The target was an N-acetyltransferase from Ideonella.

Target sequence: MGVPRFLTSAERPADIADAIDGGLHAHNLSHAPLEQVQALVCAALDDEHRTLGGVVGRTWGECAEVEQVWVQVAHRRSGLGRTLMQHFEQEALGRGVRRIYLSTFSFQARGFYEKLGYEVVWEVRGFTPEISKFMMQRELPAST

Starting binder: MELLKEVETEKAIAKVYKADGYLIGSVYNKEEGITVSVIGPFKSEEEALRVAAKNAAPADKSEELVEELIKKFKEQ

In silico complex, binder last:
């Protein structure tokens, strides 16, 4: 791993970073229909409405990205993660999504996604000798 | 998963599903461009919808969205 400037406790240079983000956003809006991007969040709650786990992502056209998946440790062997992902996939399919993609580190949940039918399509190495980051995707079945 | 109820208002579409002994509330907030689905041990379809609606809007708008959807839900 290199020595990125943002690893220190020094503040992010907000004025510069905001200007860069704003410029890119303006460019993207003038070249792409970003209003078509829709957020999709699926969460599991307990009877006190506390979050047991969830999936955060977004859809655009025929694609969806899973941005975050988390399930409390106590519930990981209960099938909850699978249920959350399946519901996310069903909602995405209803929007016309045909392909879902995500990234995950080798120490996270590659095996979980593989059991759900995701395949590694790209790998980044070099974080440590033992750690990779995978880009994974799944093509959703055509209609039911 | 079985769709139990669907309601639509000018601002949102709300759905309640049943799957494997639990309820799922799902609210698409048209103004925010977000769908929030919540899975939980809800006591009723109304509770599932209320929780989904509360989480599908910013805090200063969530009560209005909840009331709007619940009113429509009860009319059906």
């Amino acid at each position: 791993m290199g020595v990125p400037r943002f690893l220190t406790s020094a503040e992010r240079p907000a004025d510069i970073a905001d200007a860069i983000d704003g410029g890119l956003h303006a460019h993207n809006l003038s070249h792409a229909p970003l209003e078509q991007v829709q957020a999709l969040v699926c969460a599991a709650l307990d009877d006190e409405h506390r979050t047991l786990g969830g999936v955060v992502g977004r859809t655009w056209g025929e694609c969806a990205e899973v941005e975050q998946v988390w399930v409390q440790v106590a519930h990981r062997r209960s099938g909850l993660g699978r249920t959350l992902m399946q519901h996310f996939e069903q909602e995405a399919l209803g929007r016309g999504v045909r392909r879902i993609y995500l990234s995950t580190f080798s120490f996270q949940a590659r095996g979980f996604y593989e059991k759900l039918g995701y395949e590694v399509v790209w790998e980044v190495r070099g974080f440590t000798p033992e750690i990779s980051k995978f880009m994974m995707q799944r093509e959703l079945p055509a209609s039911t | 998963m079985e769709l139990l109820k669907e309601v639509e208002t000018e601002k949102a579409i709300a759905k309640v599903y049943k799957a494997d002994g639990y309820l799922i509330g799902s609210v698409y907030n048209k103004e925010e461009g977000i769908t929030v689905s919540v899975i939980g041990p809800f006591k009723s379809e109304e509770e599932a919808l209320r929780v989904a609606a509360k989480n599908a809007a910013p805090a200063d708008k969530s009560e209005e969205l909840v009331e709007e959807l619940i009113k429509k839900f009860k009319e059906q």

Every structure and binding outcome here was predicted by computation, and none was measured in an assay.

With I39M in place, the binder was predicted to outperform the starting design by a wide margin. Ile39, in the binder's fourth strand, had made backbone hydrogen bonds to target Ala43 and Leu45 and rested against Ala44. Methionine kept these and also reached Thr83, Leu84 and His87 on a target helix, while binder Phe42 settled against Leu45 and His49. The longer, flexible side chain probably filled space that isoleucine could not reach. This mutant became the working design.

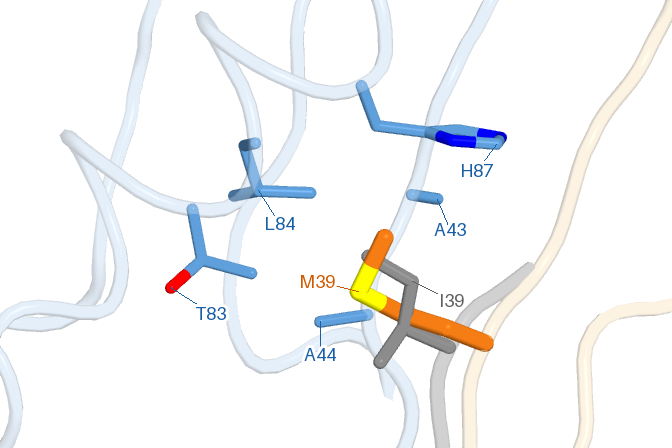
I39M beside target Ala44, Thr83, Leu84 and His87, with the old side chain gray, the new one orange and target residues blue. Here and below, any dashes link polar atoms that lie close in one sampled model; some don't hold up in repeat predictions, and the text doesn't count them.

For this binder, T35Y was predicted to hinder binding severely. Thr35 had paired its backbone with target Ala39 and Val41, lain against Leu40 and hydrogen-bonded to Arg95. The mutant could not be docked with confidence, so I could only infer that a large ring was a poor substitute for a compact polar side chain here. Threonine stayed.

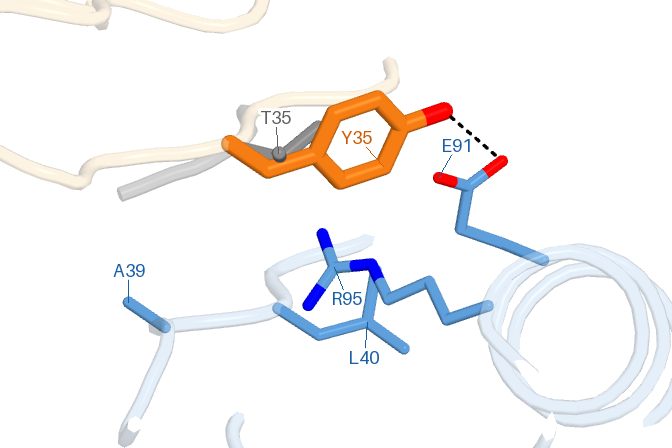
T35Y with target Ala39, Leu40, Glu91 and Arg95.

Looking at M1I+V36R, the computed verdict was strongly unfavorable. Binder Met1 had leaned on target His87, and Val36, in the fourth strand, had only grazed Val41. No reliable complex emerged. A long, charged arginine may have disturbed the strand, but I could not separate the two replacements, and neither was kept.

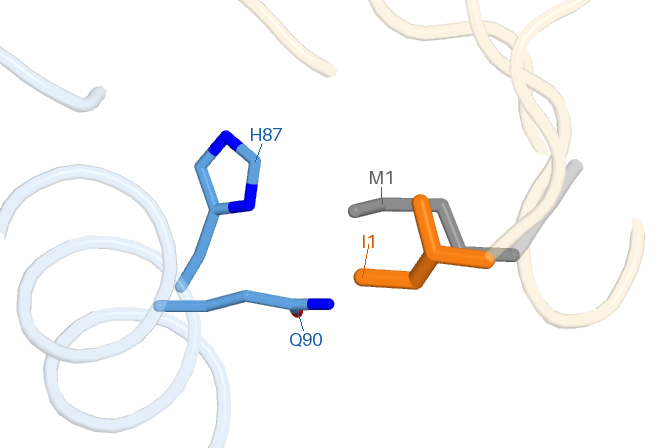
M1I near target His87 and Gln90, with the mutant laid onto the earlier design's pose.

In a word, the prediction for T35K+G40Y was worse, and by a long way. Lysine replaced the threonine that had bonded to target Arg95, potentially bringing like charges together, while tyrosine added bulk where binder Gly40 had just brushed Leu45. Either could have been responsible, and the binding mode was too uncertain to tell. The pair was dropped.

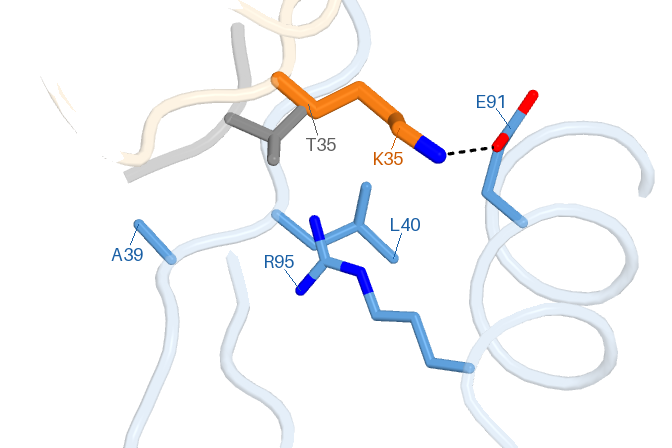
T35K with target Ala39, Leu40, Glu91 and Arg95.

G33R+S37I rendered the binder more potent in the predictions. Gly33 had offered only a backbone hydrogen bond to target Ala39. Arginine retained it, lay against target Glu35 and hydrogen-bonded to that residue's backbone, bringing a positive charge near an acidic side chain. Ile37 preserved serine's backbone pairing with Val41 and Ala43 and its contact with Cys42, but traded a hydrogen bond to His87 for packing against Glu91.

Binder Tyr22 now bonded to His87, while binder Met1 and Ile24 drew away from that histidine and Met39 left Thr83. This mutant alone could not apportion the credit, and both replacements entered the working design.

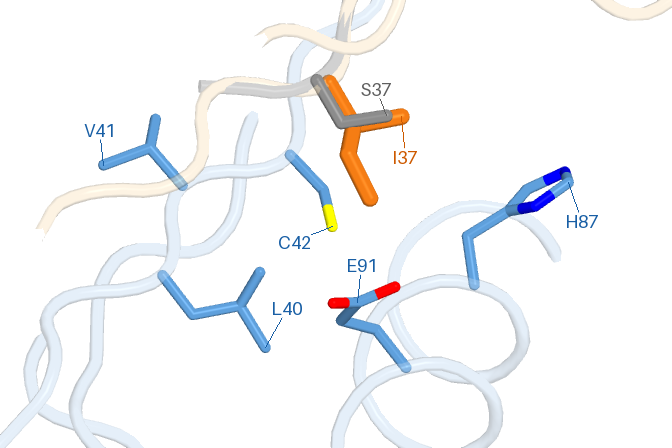
S37I among target Leu40, Val41, Cys42, His87 and Glu91.

With I34L in place, the binder roughly matched the working design in predicted binding. Leucine sat against target Ala39 just as isoleucine had, suggesting that this strand position cared little about where the side chain branched. Ile34 was retained.

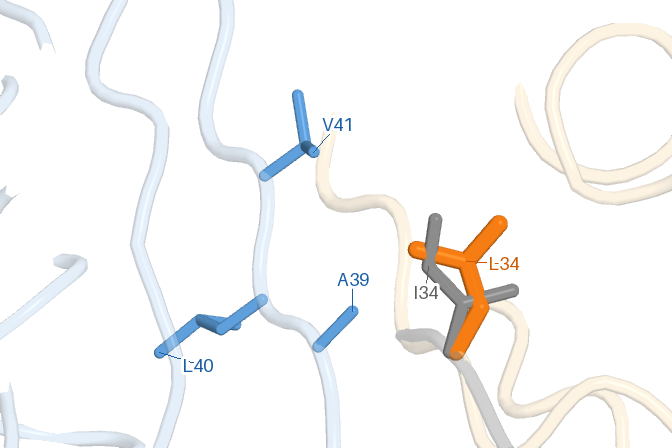
I34L beside target Ala39, Leu40 and Val41.

R33Y+P41K hindered modelled binding. Tyr33 held the backbone bond to target Ala39 but gave up arginine's interactions with Glu35. In the loop after the strand, binder Pro41 had nestled against Asp46 and Asp47, whereas lysine only skimmed Leu45 and Asp47. The attractive-looking charge pairing thus produced no close contact. Either loss could have explained the decline, and neither replacement was adopted.

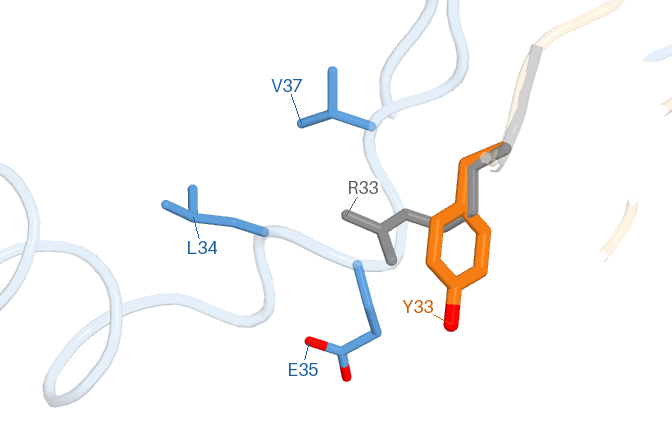
R33Y near target Leu34, Glu35 and Val37.

For I37T, the computed verdict was heavily unfavorable. Threonine maintained the strand pairing and the contact with target Cys42, but no longer reached Glu91, and binder Tyr22 lost its hydrogen bond to His87. Both side chains are beta-branched, so isoleucine's extra length and nonpolar surface were the likely advantage. Ile37 stayed.

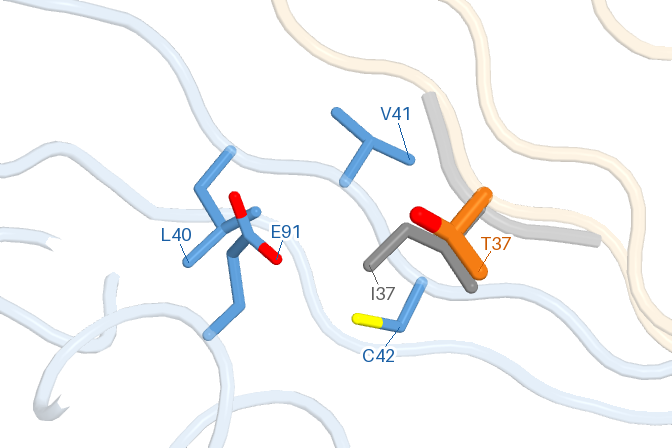
I37T with target Leu40, Val41, Cys42 and Glu91.

If I had to sum up the prediction for T35W, it would be much worse. Tryptophan preserved the backbone bonds and spread across target Leu40, Glu91 and Arg95, and binder Tyr28 picked up a contact with Gln38. Yet threonine's hydrogen bond to Arg95 was gone, and the added packing evidently did not compensate. Taken with the tyrosine and lysine mutants, this suggested a site suited to a small hydrogen-bonding residue, and Thr35 remained.

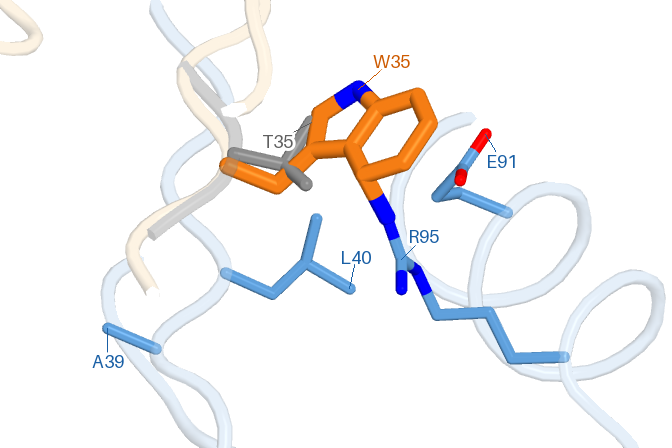
T35W against target Ala39, Leu40, Glu91 and Arg95.

F42Y rendered the binder far less potent in the model. Phe42, in the binder's loop, had packed against target Leu45 and His49, and tyrosine made only glancing contact with either. The added hydroxyl may have been hard to accommodate in that partly nonpolar spot, shifting the ring away. Phenylalanine was kept.

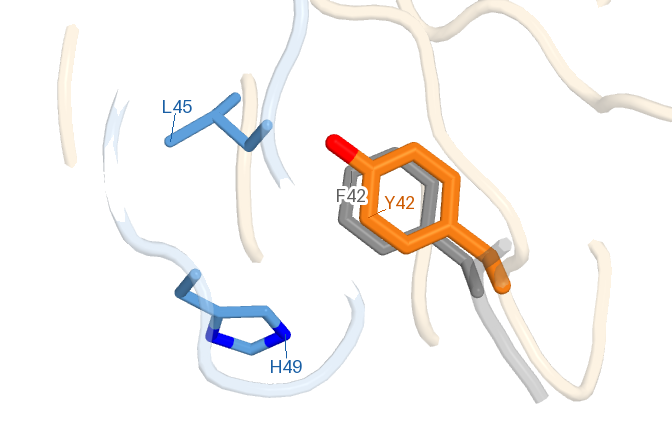
F42Y beside target Leu45 and His49.

With G40L in place, the binder was predicted to underperform the working design. Leucine pressed against target Leu45, which glycine had hardly met, and binder Met39 regained Thr83. However, binder Phe42 lost its own hold on Leu45. I read this as a new side chain competing with a useful neighbor, which would also fit the earlier mutant carrying Tyr40. Gly40 stayed.

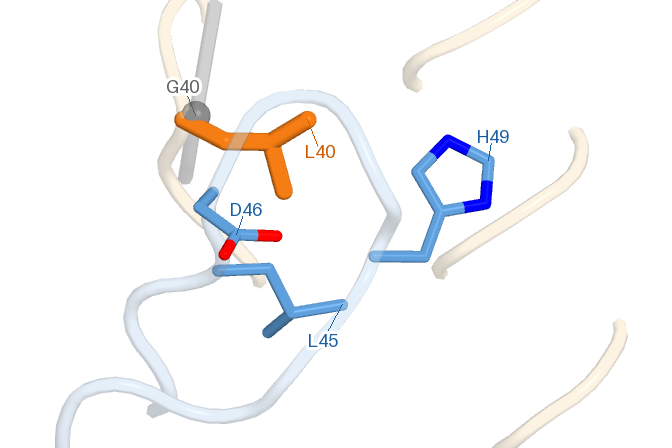
G40L near target Leu45, Asp46 and His49.

For this binder, R33G+I37V was expected to hinder binding greatly. Going back to glycine removed the interactions with target Glu35, and valine, one carbon shorter than isoleucine, still touched Cys42 but fell short of Glu91. The backbone hydrogen bonds survived at both positions, so the cost seemed to lie in the side chains, in unknown proportions. The working design was unchanged.

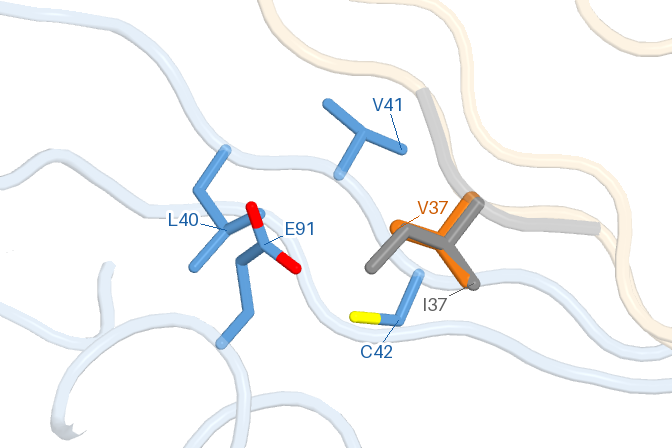
I37V with target Leu40, Val41, Cys42 and Glu91.

Looking at R33E, the modelled verdict was strongly unfavorable. Glutamate still lay against target Glu35 and paired with Ala39, but it lost the hydrogen bond to the Glu35 backbone and probably introduced repulsion between acidic groups. As a lone replacement, it supported a role for arginine's charge or hydrogen bonding, which glycine and tyrosine had also failed to reproduce. Arg33 was retained.

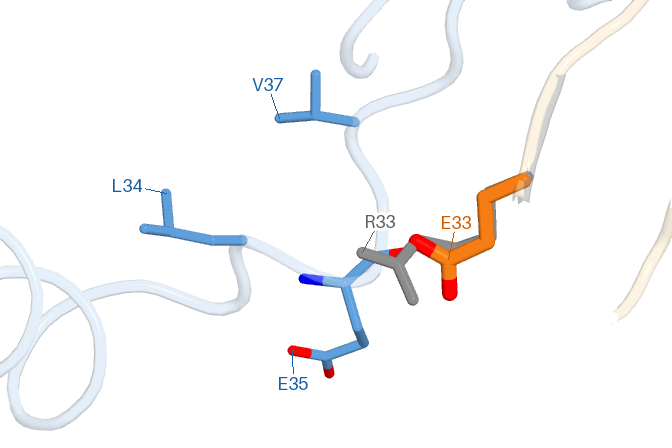
R33E near target Leu34, Glu35 and Val37.

In a word, the prediction for M1Q was neutral. Binder Met1 by now only brushed target His87, and glutamine made similarly faint contact with His87 and Gln90. The hydrogen bond from binder Tyr22 to His87 disappeared at no evident cost, so its loss was unlikely to have been the main trouble with I37T. Methionine stayed.

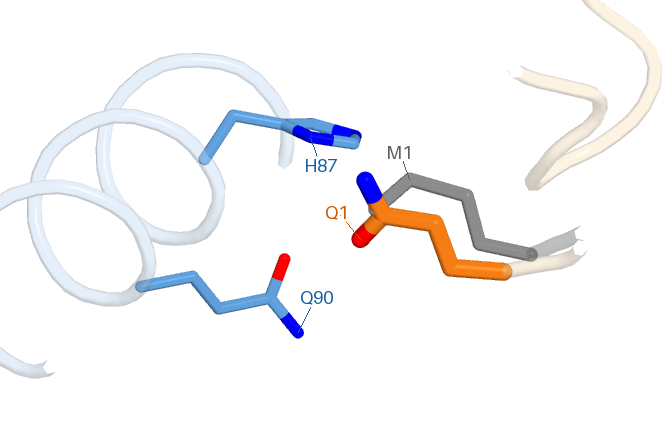
M1Q beside target His87 and Gln90.

I37V+V51L rendered the binder less potent by prediction. Val37 again missed target Glu91. In the binder's first helix, Leu51 added Leu45 to the His49 contact that valine had made, but binder Phe42 came away from His49. The shortened residue 37, crowding near Phe42, or both could have been at fault. Neither replacement was carried forward.

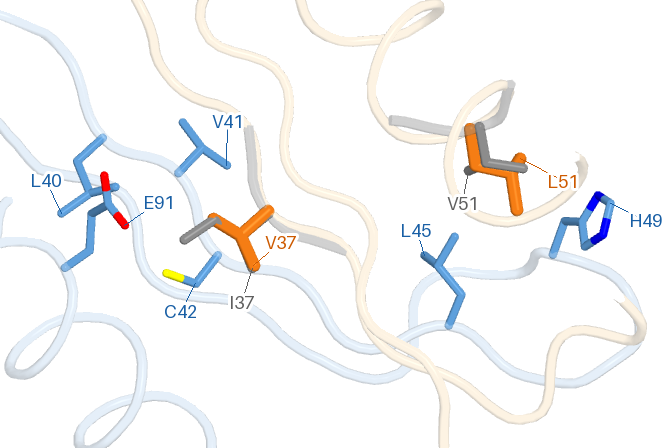
I37V+V51L with target Leu40, Cys42, Leu45, His49 and Glu91.

With V36A+I37V in place, the binder fell far below the working design in computed binding. Ala36 grazed target Val41 much as valine had, Val37 once more lacked the Glu91 contact, and binder Tyr28 gained a contact with Gln38. The contacts did not explain why this drop exceeded the previous one, though alanine may have supported the strand less well. The pair was set aside.

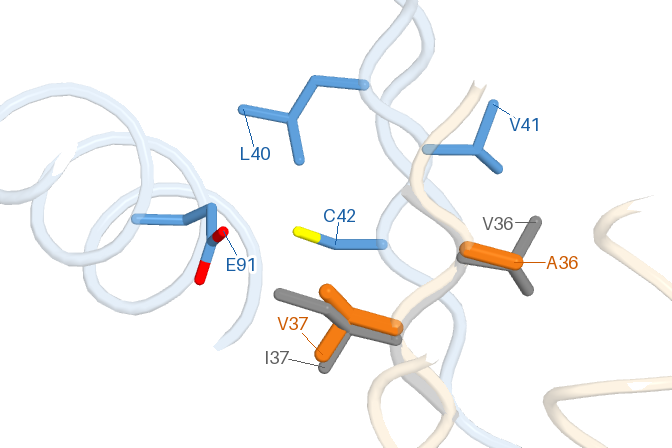
V36A+I37V with target Leu40, Val41, Cys42 and Glu91.

The best design overall was therefore G33R+S37I+I39M, which had a confidently modelled interface and was predicted to bind far better than the starting binder.

Final binder: MELLKEVETEKAIAKVYKADGYLIGSVYNKEERITVIVMGPFKSEEEALRVAAKNAAPADKSEELVEELIKKFKEQ

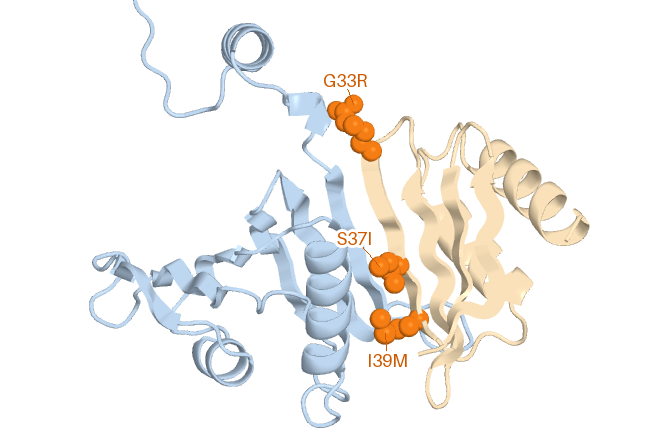
The whole final complex, with the target pale blue, the binder pale orange and the side chains that differ from the start as orange spheres.

For this target, the predictions favored a binder strand paired through residues 33, 35, 37 and 39 with the backbone of target Ala39, Val41, Ala43 and Leu45. Position 33 did best with a long, positively charged hydrogen-bond donor beside target Glu35, and position 35 with a small, polar threonine facing Arg95. Position 37 preferred a nonpolar side chain long enough to span Cys42 and Glu91, and position 39 a flexible methionine reaching Leu84 and His87. Beyond the strand, the favored arrangement had Gly40 leaving room, Pro41 against target Asp46 and Asp47, and Phe42 against Leu45 and His49, with binder Glu47 and Val51 also meeting His49. Binder positions 1 and 34 tolerated glutamine and leucine, respectively.

The predictions argued against an acidic residue at binder position 33, large rings at 35, shorter side chains at 37, bulk at 40 and a hydroxyl on the ring at 42. Replacements at 36, 41 and 51 appeared only in unfavorable pairs, so their own effects remained unresolved. Extra contact did not appear to help when it came at the expense of the Arg95 hydrogen bond or the packing of Phe42.